The target is a WG repeat-containing protein from Thalassotalea sp. PS06, or possibly one domain of it. Its binding site combines strands and loops, mixing aromatic and charged side chains.

Target sequence: MTNKFIYLIPLFALLYLAHDTIWEIGYGYEVKLGRYDDWKIERHGEVIVGPTIHDYQKIGDFVIGIHTPVHDKICGKFPYAIAEKKKGYFVLQIDTGKVLEFYDPTEFSTKLSELNIQQSKVDLHYGLLDDVWDPNSVHYGNFFTEDFCESQKDA

Starting sequence of the 89-residue minibinder: MDIEELAREFARKALEILEKGESEEERERLVEENAERIDEEYERYKEEILKLGENYSGRYVRSVLKILARALMAYDMGNPEAIRKILGL

Predicted starting complex, target first:
């Protein structure tokens, strides 16, 4: 009665769902893992958000998250420089690919309320990045200021 | 084994190398000497975390992968204090 292809179809669907469970976006969006903490979200080969995404969460028709925007710059073996040392927030509308960015947490919270996203469901963390992010460290906290970047080119 | 412990195990291996250096200059040398080995270990741990991650929520797996990546970055910078913070030491 049941043939082997019937069981194979559920198996492939399960494998696809497992992949989505880890990254939690789907719809042609892919999270690209950099060597370090330089993650980004792409769709059809184009960068939609980042680098650098610190955390994100899918809620309904949106992906919300936190990031530190960087300029596209190569500096020694680190590809990026941080223009400003501040928290950024984003809202990605999944069906359109449109991204809104905020640097004021109140504006971000207001936008979430406009989208009917309950604050109690938001669970975004810098996590261990804040533990490594030391403003007095020349190696990580600055990510590559212009002065630090020039010193790495002469090494 | 818990996937978080895998990331911590990598961090410990990286820290053990850096702790052999008493100065920043010595640690930079150690980082270079062990770079290829650490890169191989990093990829091995990342692959195992992803494989075992099918048994966990995606958010948890992603947070563990961030721990792994931050430990690698701290290692490449020769920064044992950053790795100790990751390990809670």

The binder initially docks mainly through its third helix, which contacts the target's Trp23, Tyr36 and Trp39 and forms salt bridges with its Arg35, Asp37 and Asp55. All structures and effects described here are computed, not measured experimentally. Each design is made from, and compared with, the parent sequence, meaning the best one so far.

## Design 1

Leu72Gly with Met73Ile ranks lower. In helix 3 of the parent sequence, Leu72 lies against target Arg35, and Met73 against target Tyr36 and Tyr140. The variant cannot be docked reliably. Glycine removes a side chain and both replacements are poorer helix formers, which may contribute.

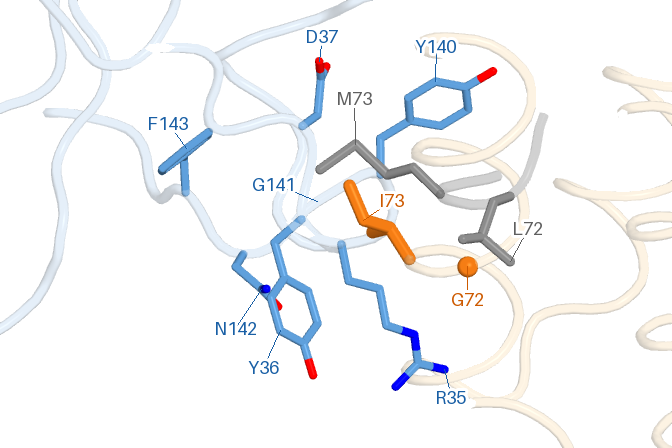
Leu72Gly and Met73Ile near target Arg35, Tyr36 and Tyr140, with old side chains gray, new ones orange and target residues blue. Throughout, dashed lines are the polar contacts of just the one model drawn; the description keeps to bonds found in a majority of the models.

## Design 2

Met73Phe with Met77Tyr scores about level with the parent sequence, which is retained. Phe73 keeps target Tyr36 and exchanges Tyr140 for Asn142 and Phe144, while Tyr77, replacing a loosely engaged methionine, meets target Tyr80 and Phe144. Binder Lys66 switches its salt bridge from target Asp37 to Asp130. Gains and losses apparently balance.

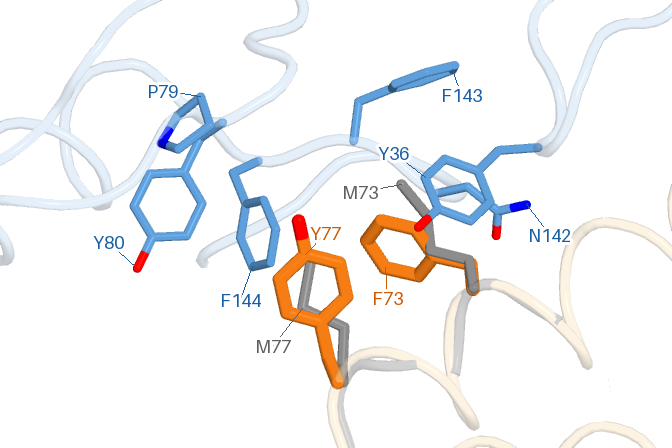
Met73Phe and Met77Tyr near target Tyr36, Tyr80 and Phe144, with the old binder superposed on the new pose.

## Design 3

Computed binding goes down with Arg59Met and Arg62Phe. Both helix 3 arginines pair with target Asp55, and Arg62 also reaches target Glu24, Trp23 and Trp39. No dependable pose emerges, plausibly because hydrophobic replacements leave the carboxylates without partners.

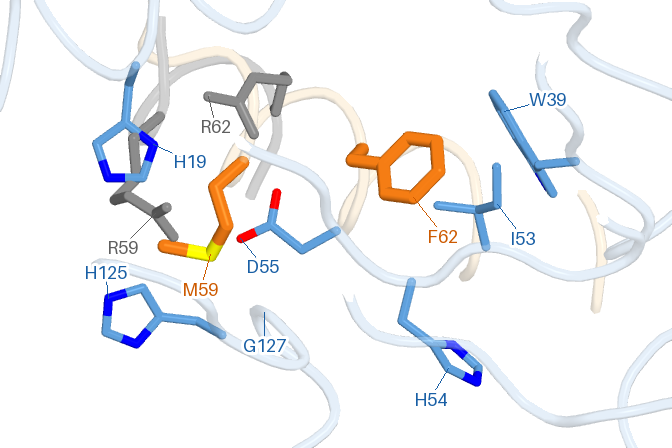
Arg59Met and Arg62Phe near target Trp39, His54 and Asp55.

## Design 4

Arg59Glu plus Asp76Trp scores below the parent sequence, and its placement is uncertain. Glu59 would bring negative charge toward target Asp55 and Asp123. At the other end of helix 3, Trp76 cannot reproduce the aspartate's salt bridge to target Arg35. Either could be responsible.

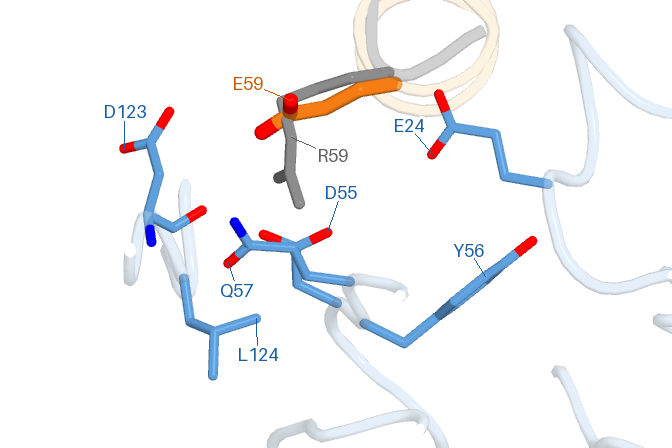
Arg59Glu near target Asp55 and Asp123, superposed on the parent pose.

## Design 5

Asp39Asn and Arg70Gln together are predicted to destabilize the complex. Binder Asp39, in helix 2, pairs with target Arg35, and binder Arg70 with target Asp37. No convincing docking remains, suggesting that neutral amides cannot replace at least one of these charges.

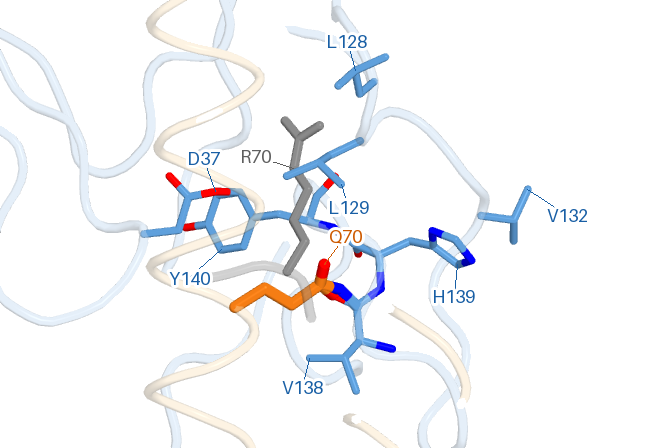
Arg70Gln near target Asp37, Leu129 and Tyr140.

## Design 6

The design carrying Arg59Phe and Lys85Gly ranks lower, without a trustworthy pose. Phenylalanine forfeits the salt bridge to target Asp55 and the hydrogen bond to the target's Asp123 backbone. Lys85 has no persistent target contact, although glycine there could weaken helix 4.

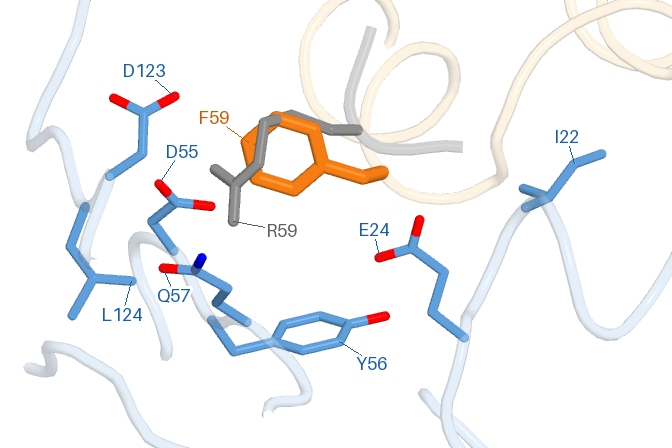
Arg59Phe near target Asp55 and Asp123, superposed on the parent pose.

## Design 7

With Leu72Glu and Met73Glu, computed binding falls and the binder's position is unresolved. Glu72 might have paired with target Arg35, but Glu73 would put a carboxylate where methionine covers target Tyr36 and Tyr140, probably at a desolvation cost.

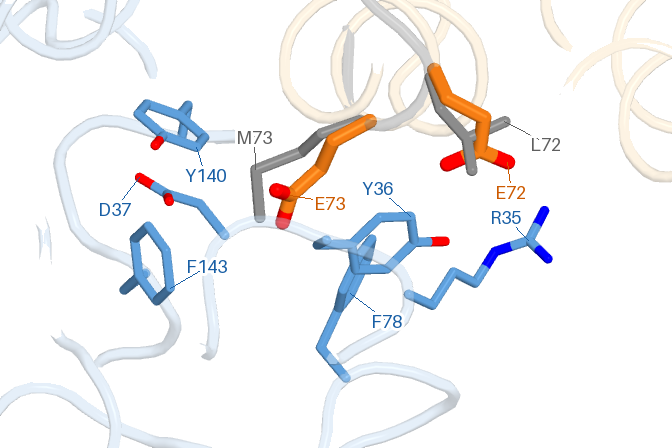
Leu72Glu and Met73Glu near target Arg35, Tyr36 and Tyr140, superposed on the parent pose.

## Design 8

Ile67Leu with Leu72Asn ranks higher and becomes the parent sequence. Asn72 replaces packing against target Arg35 with a hydrogen bond to its backbone, and binder Asp39 and Tyr42 now pack against that arginine. Leu67 gives up the contact with target Leu128, and binder Asp76 loses its salt bridge. The new hydrogen bond may explain the gain, though leucine's greater helix propensity could also help.

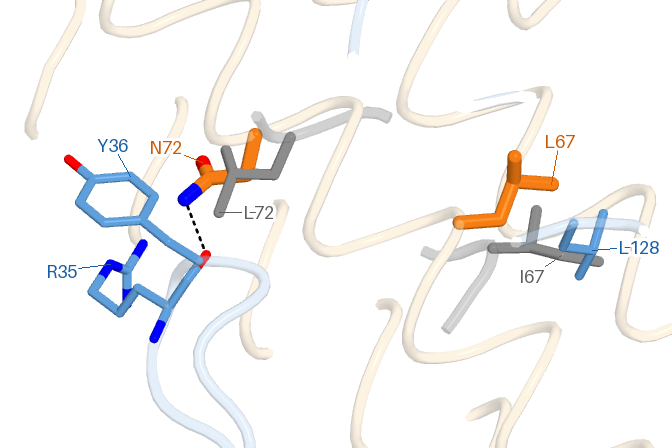
Ile67Leu and Leu72Asn with target Arg35, Tyr36 and Leu128.

## Design 9

Val61Thr combined with Met73Arg scores below the parent sequence. The original helix 3 residues cover hydrophobic surface, Val61 on target Ile22 and Met73 on target Tyr36. Greater polarity at either site may explain why no credible pose is found.

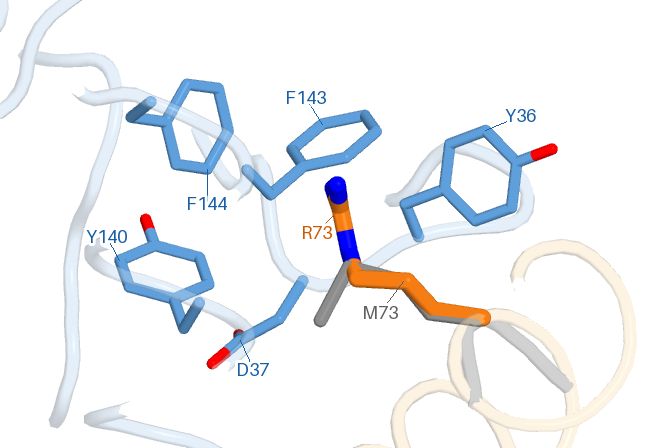
Met73Arg near target Tyr36 and Tyr140, superposed on the parent pose.

## Design 10

Gly58Arg and Ser63Asp score far above the parent sequence, and both are carried forward. Early in helix 3, Gly58 only grazes target Thr21 and Ile22, whereas Arg58 lies against target Trp23 and Tyr56 and hydrogen bonds to the latter. Arginine's long chain and flat cationic tip suit aromatic rings. Asp63 touches target Leu128 more lightly than serine did. The binder shifts, and its Tyr42 engages target Gly34. Arg58 is the likelier contributor, but the mutations are not separated.

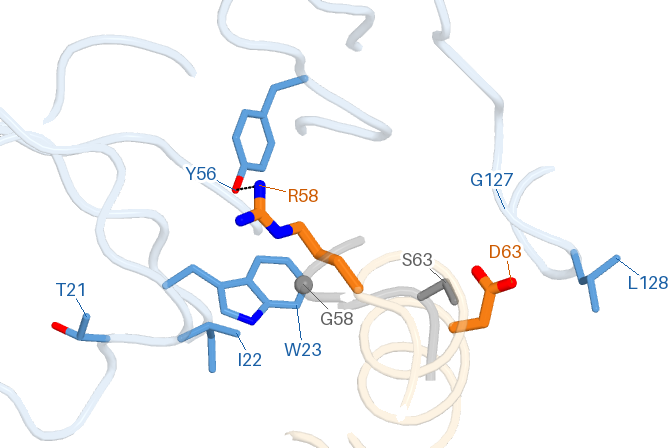
Gly58Arg and Ser63Asp with target Trp23, Tyr56 and Leu128.

## Design 11

Computed binding drops sharply with Glu43Ser and Arg58Val. Ser43, in helix 2, removes a like-charge approach to target Asp20, but Val58 keeps only target Trp23 and loses Tyr56. The pose moves, and binder Lys46 no longer pairs with target Asp20. These losses seem to outweigh any relief of repulsion.

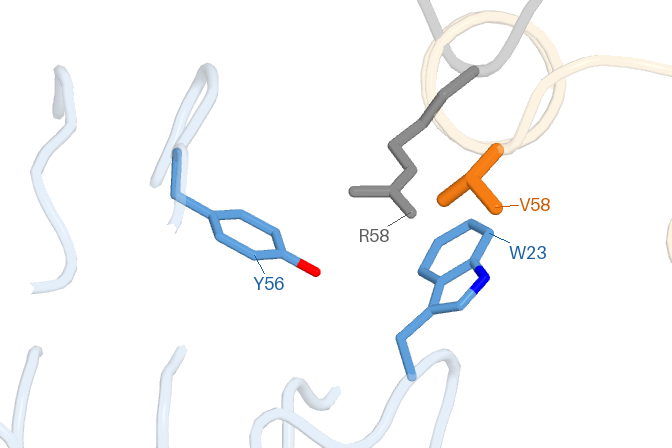
Arg58Val beside target Trp23 and Tyr56.

## Design 12

Arg58Pro with Met73Arg ranks far lower. Pro58 contacts target Thr21 and Ile22 instead of Trp23 and Tyr56. Arg73 keeps target Tyr36 and bonds to the backbone of target Pro79, but loses methionine's packing on target Phe143 and Phe144. The binder repositions, and reduced aromatic contact at both sites is a likely cause of the decline.

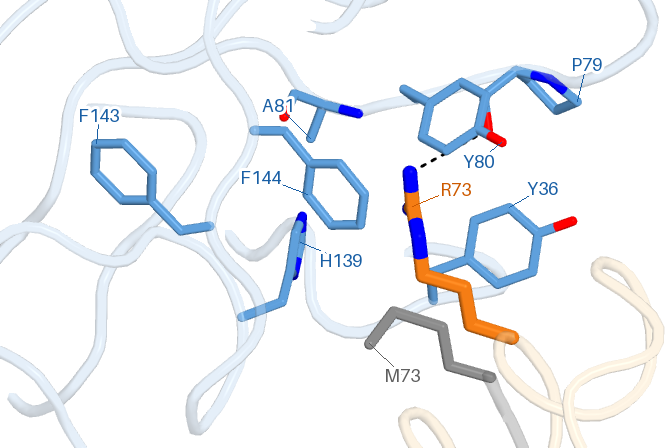
Met73Arg near target Tyr36, Pro79, Phe143 and Phe144.

## Design 13

Arg58Gly and Arg62Lys are predicted to destabilize the complex greatly, leaving no reliable pose. Glycine cannot reach across target Trp23 and Tyr56. Lysine conserves charge but lacks the guanidinium with which Arg62 bridges target Asp55 and the backbones of target His54 and His125. Earlier designs dock with Gly58, so that reversion alone seems an incomplete explanation.

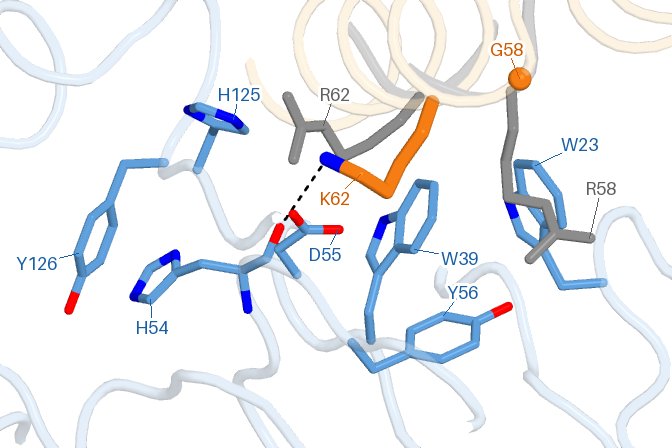
Arg58Gly and Arg62Lys near target Trp23, Trp39, Asp55 and Tyr56.

## Design 14

Tyr42Phe plus Arg70Ala scores below the parent sequence, with a shifted pose. Phe42 still rests on target Arg35 but loses the hydrogen bond to the target's Gly34 backbone. Ala70 only brushes target Leu129 and gives up salt bridges to target Asp37 and Asp130. Either polar loss could matter.

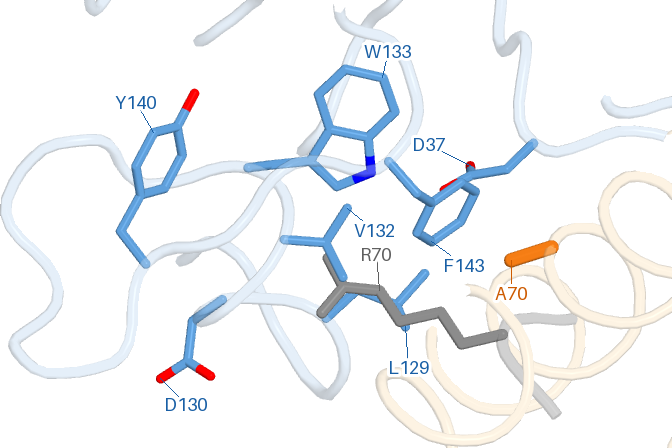
Arg70Ala near target Asp37, Leu129 and Asp130.

## Design 15

Ala69Tyr with Asn79Leu ranks much lower. Tyr69 retains alanine's contacts with target Leu33, Tyr36 and Asp37 and adds Trp39, yet its helix neighbors Leu65, Lys66 and Arg70 all lose packing. Leu79, in a binder loop, scarcely reaches target Trp133. The tyrosine probably crowds a closely fitted position.

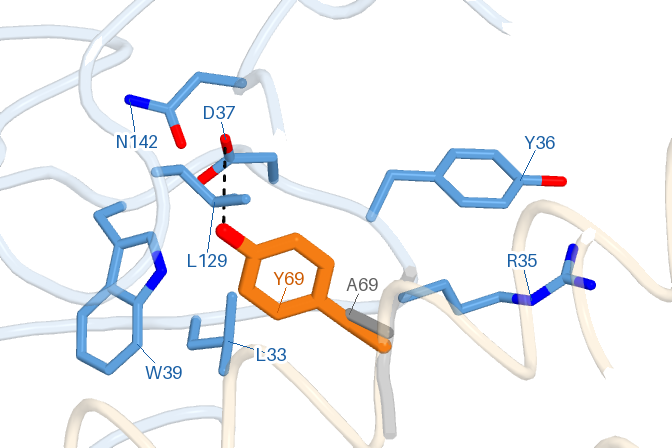
Ala69Tyr among target Leu33, Tyr36, Asp37 and Trp39.

## Design 16

Lys46Tyr and Met73Asn lower computed binding substantially. Tyr46, in helix 2, packs against target Leu33 but loses lysine's bond to that backbone and its salt bridge to target Asp20. Asn73 keeps target Tyr36 and bonds to target Asn142, while releasing Phe143 and Phe144. As the pose shifts, binder Arg58 also loses packing on target Tyr56. The new contacts appear insufficient compensation.

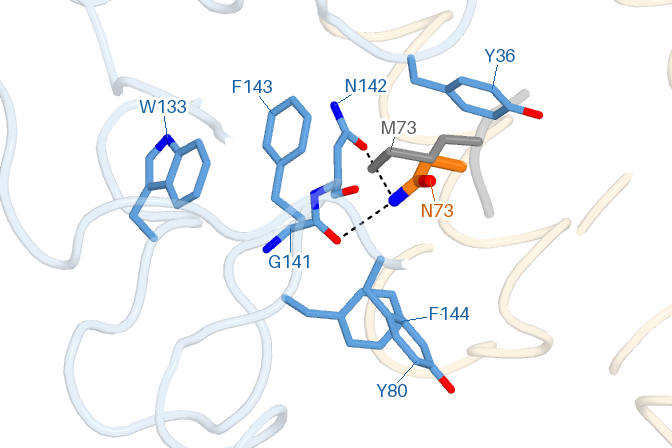
Met73Asn near target Tyr36, Asn142, Phe143 and Phe144.

## Design 17

Arg62Lys with Asp63Ser scores far below the parent sequence. Lys62 still contacts target Trp39 and His54 but misses Asp55 and His125, and binder Arg70 loses target Leu129 and Asp130. Position 63 is only marginally engaged with either side chain. This suggests that arginine's geometry matters at 62, although an indirect role for Asp63 remains possible.

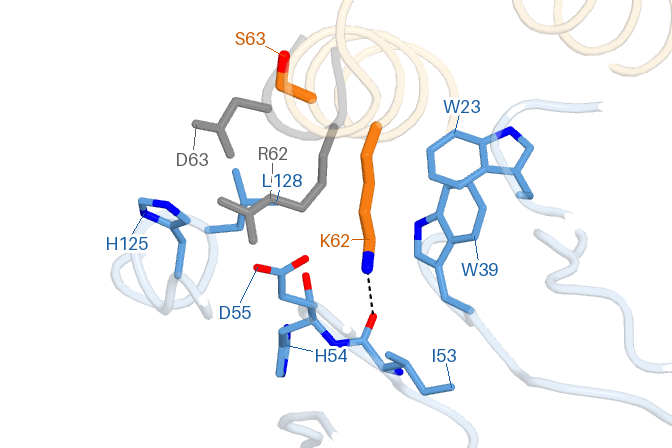
Arg62Lys and Asp63Ser near target Trp39, Asp55, His125 and Leu128.

## Design 18

The combination of Tyr42Lys and Met73Phe ranks far lower and yields no well-defined complex. Lys42 would put positive charge where tyrosine lies against target Gly34 and Arg35. Phe73 is tolerated in design 2, which casts suspicion on the lysine, but that design has a different background and pose.

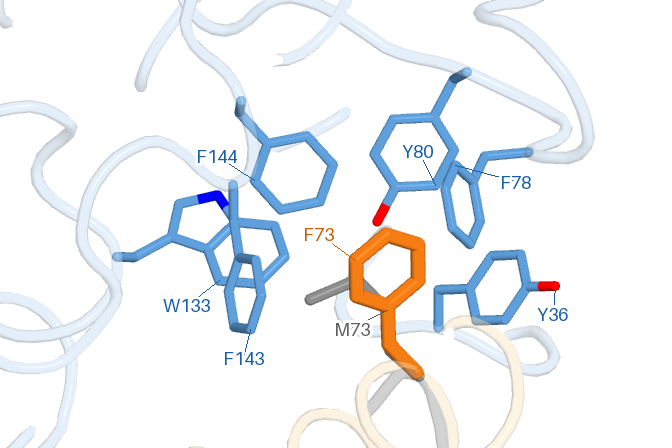
Met73Phe near target Tyr36, Phe143 and Phe144, superposed on the parent pose.

## Overall result

Design 10 is the best overall. It carries Gly58Arg, Ser63Asp, Ile67Leu and Leu72Asn, scores far above the starting sequence and has a confidently predicted interface.

Final sequence: MDIEELAREFARKALEILEKGESEEERERLVEENAERIDEEYERYKEEILKLGENYSRRYVRDVLKLLARANMAYDMGNPEAIRKILGL

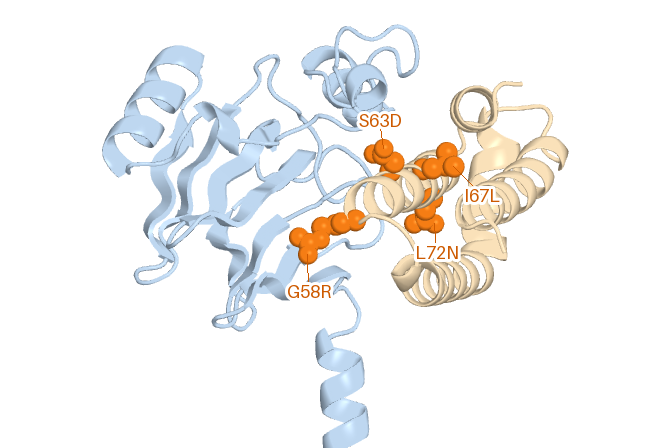
The final complex, with the target pale blue, the binder pale orange and side chains that differ from the start as orange spheres.

Because mutations come in pairs, individual preferences are inferred. The predictions favor a basic stretch along binder helix 3: Arg58 against target Trp23 and Tyr56, Arg59 at target Asp123, Arg62 at target Asp55 and Trp39, and Lys66 and Arg70 at target Asp37 and Asp130. Binder position 69 appears to need a small residue, and 73 a hydrophobic one such as methionine to cover target Tyr36, Phe143 and Phe144. Around target Arg35, the favored binder residues are acidic Asp39 and Asp76 and hydrogen-bonding Tyr42 and Asn72, with Lys46 nearby pairing with target Asp20.

The predictions argue against removing these charges, shortening Arg58, substituting lysine for Arg62, enlarging Ala69 or placing a polar or charged side chain at 73.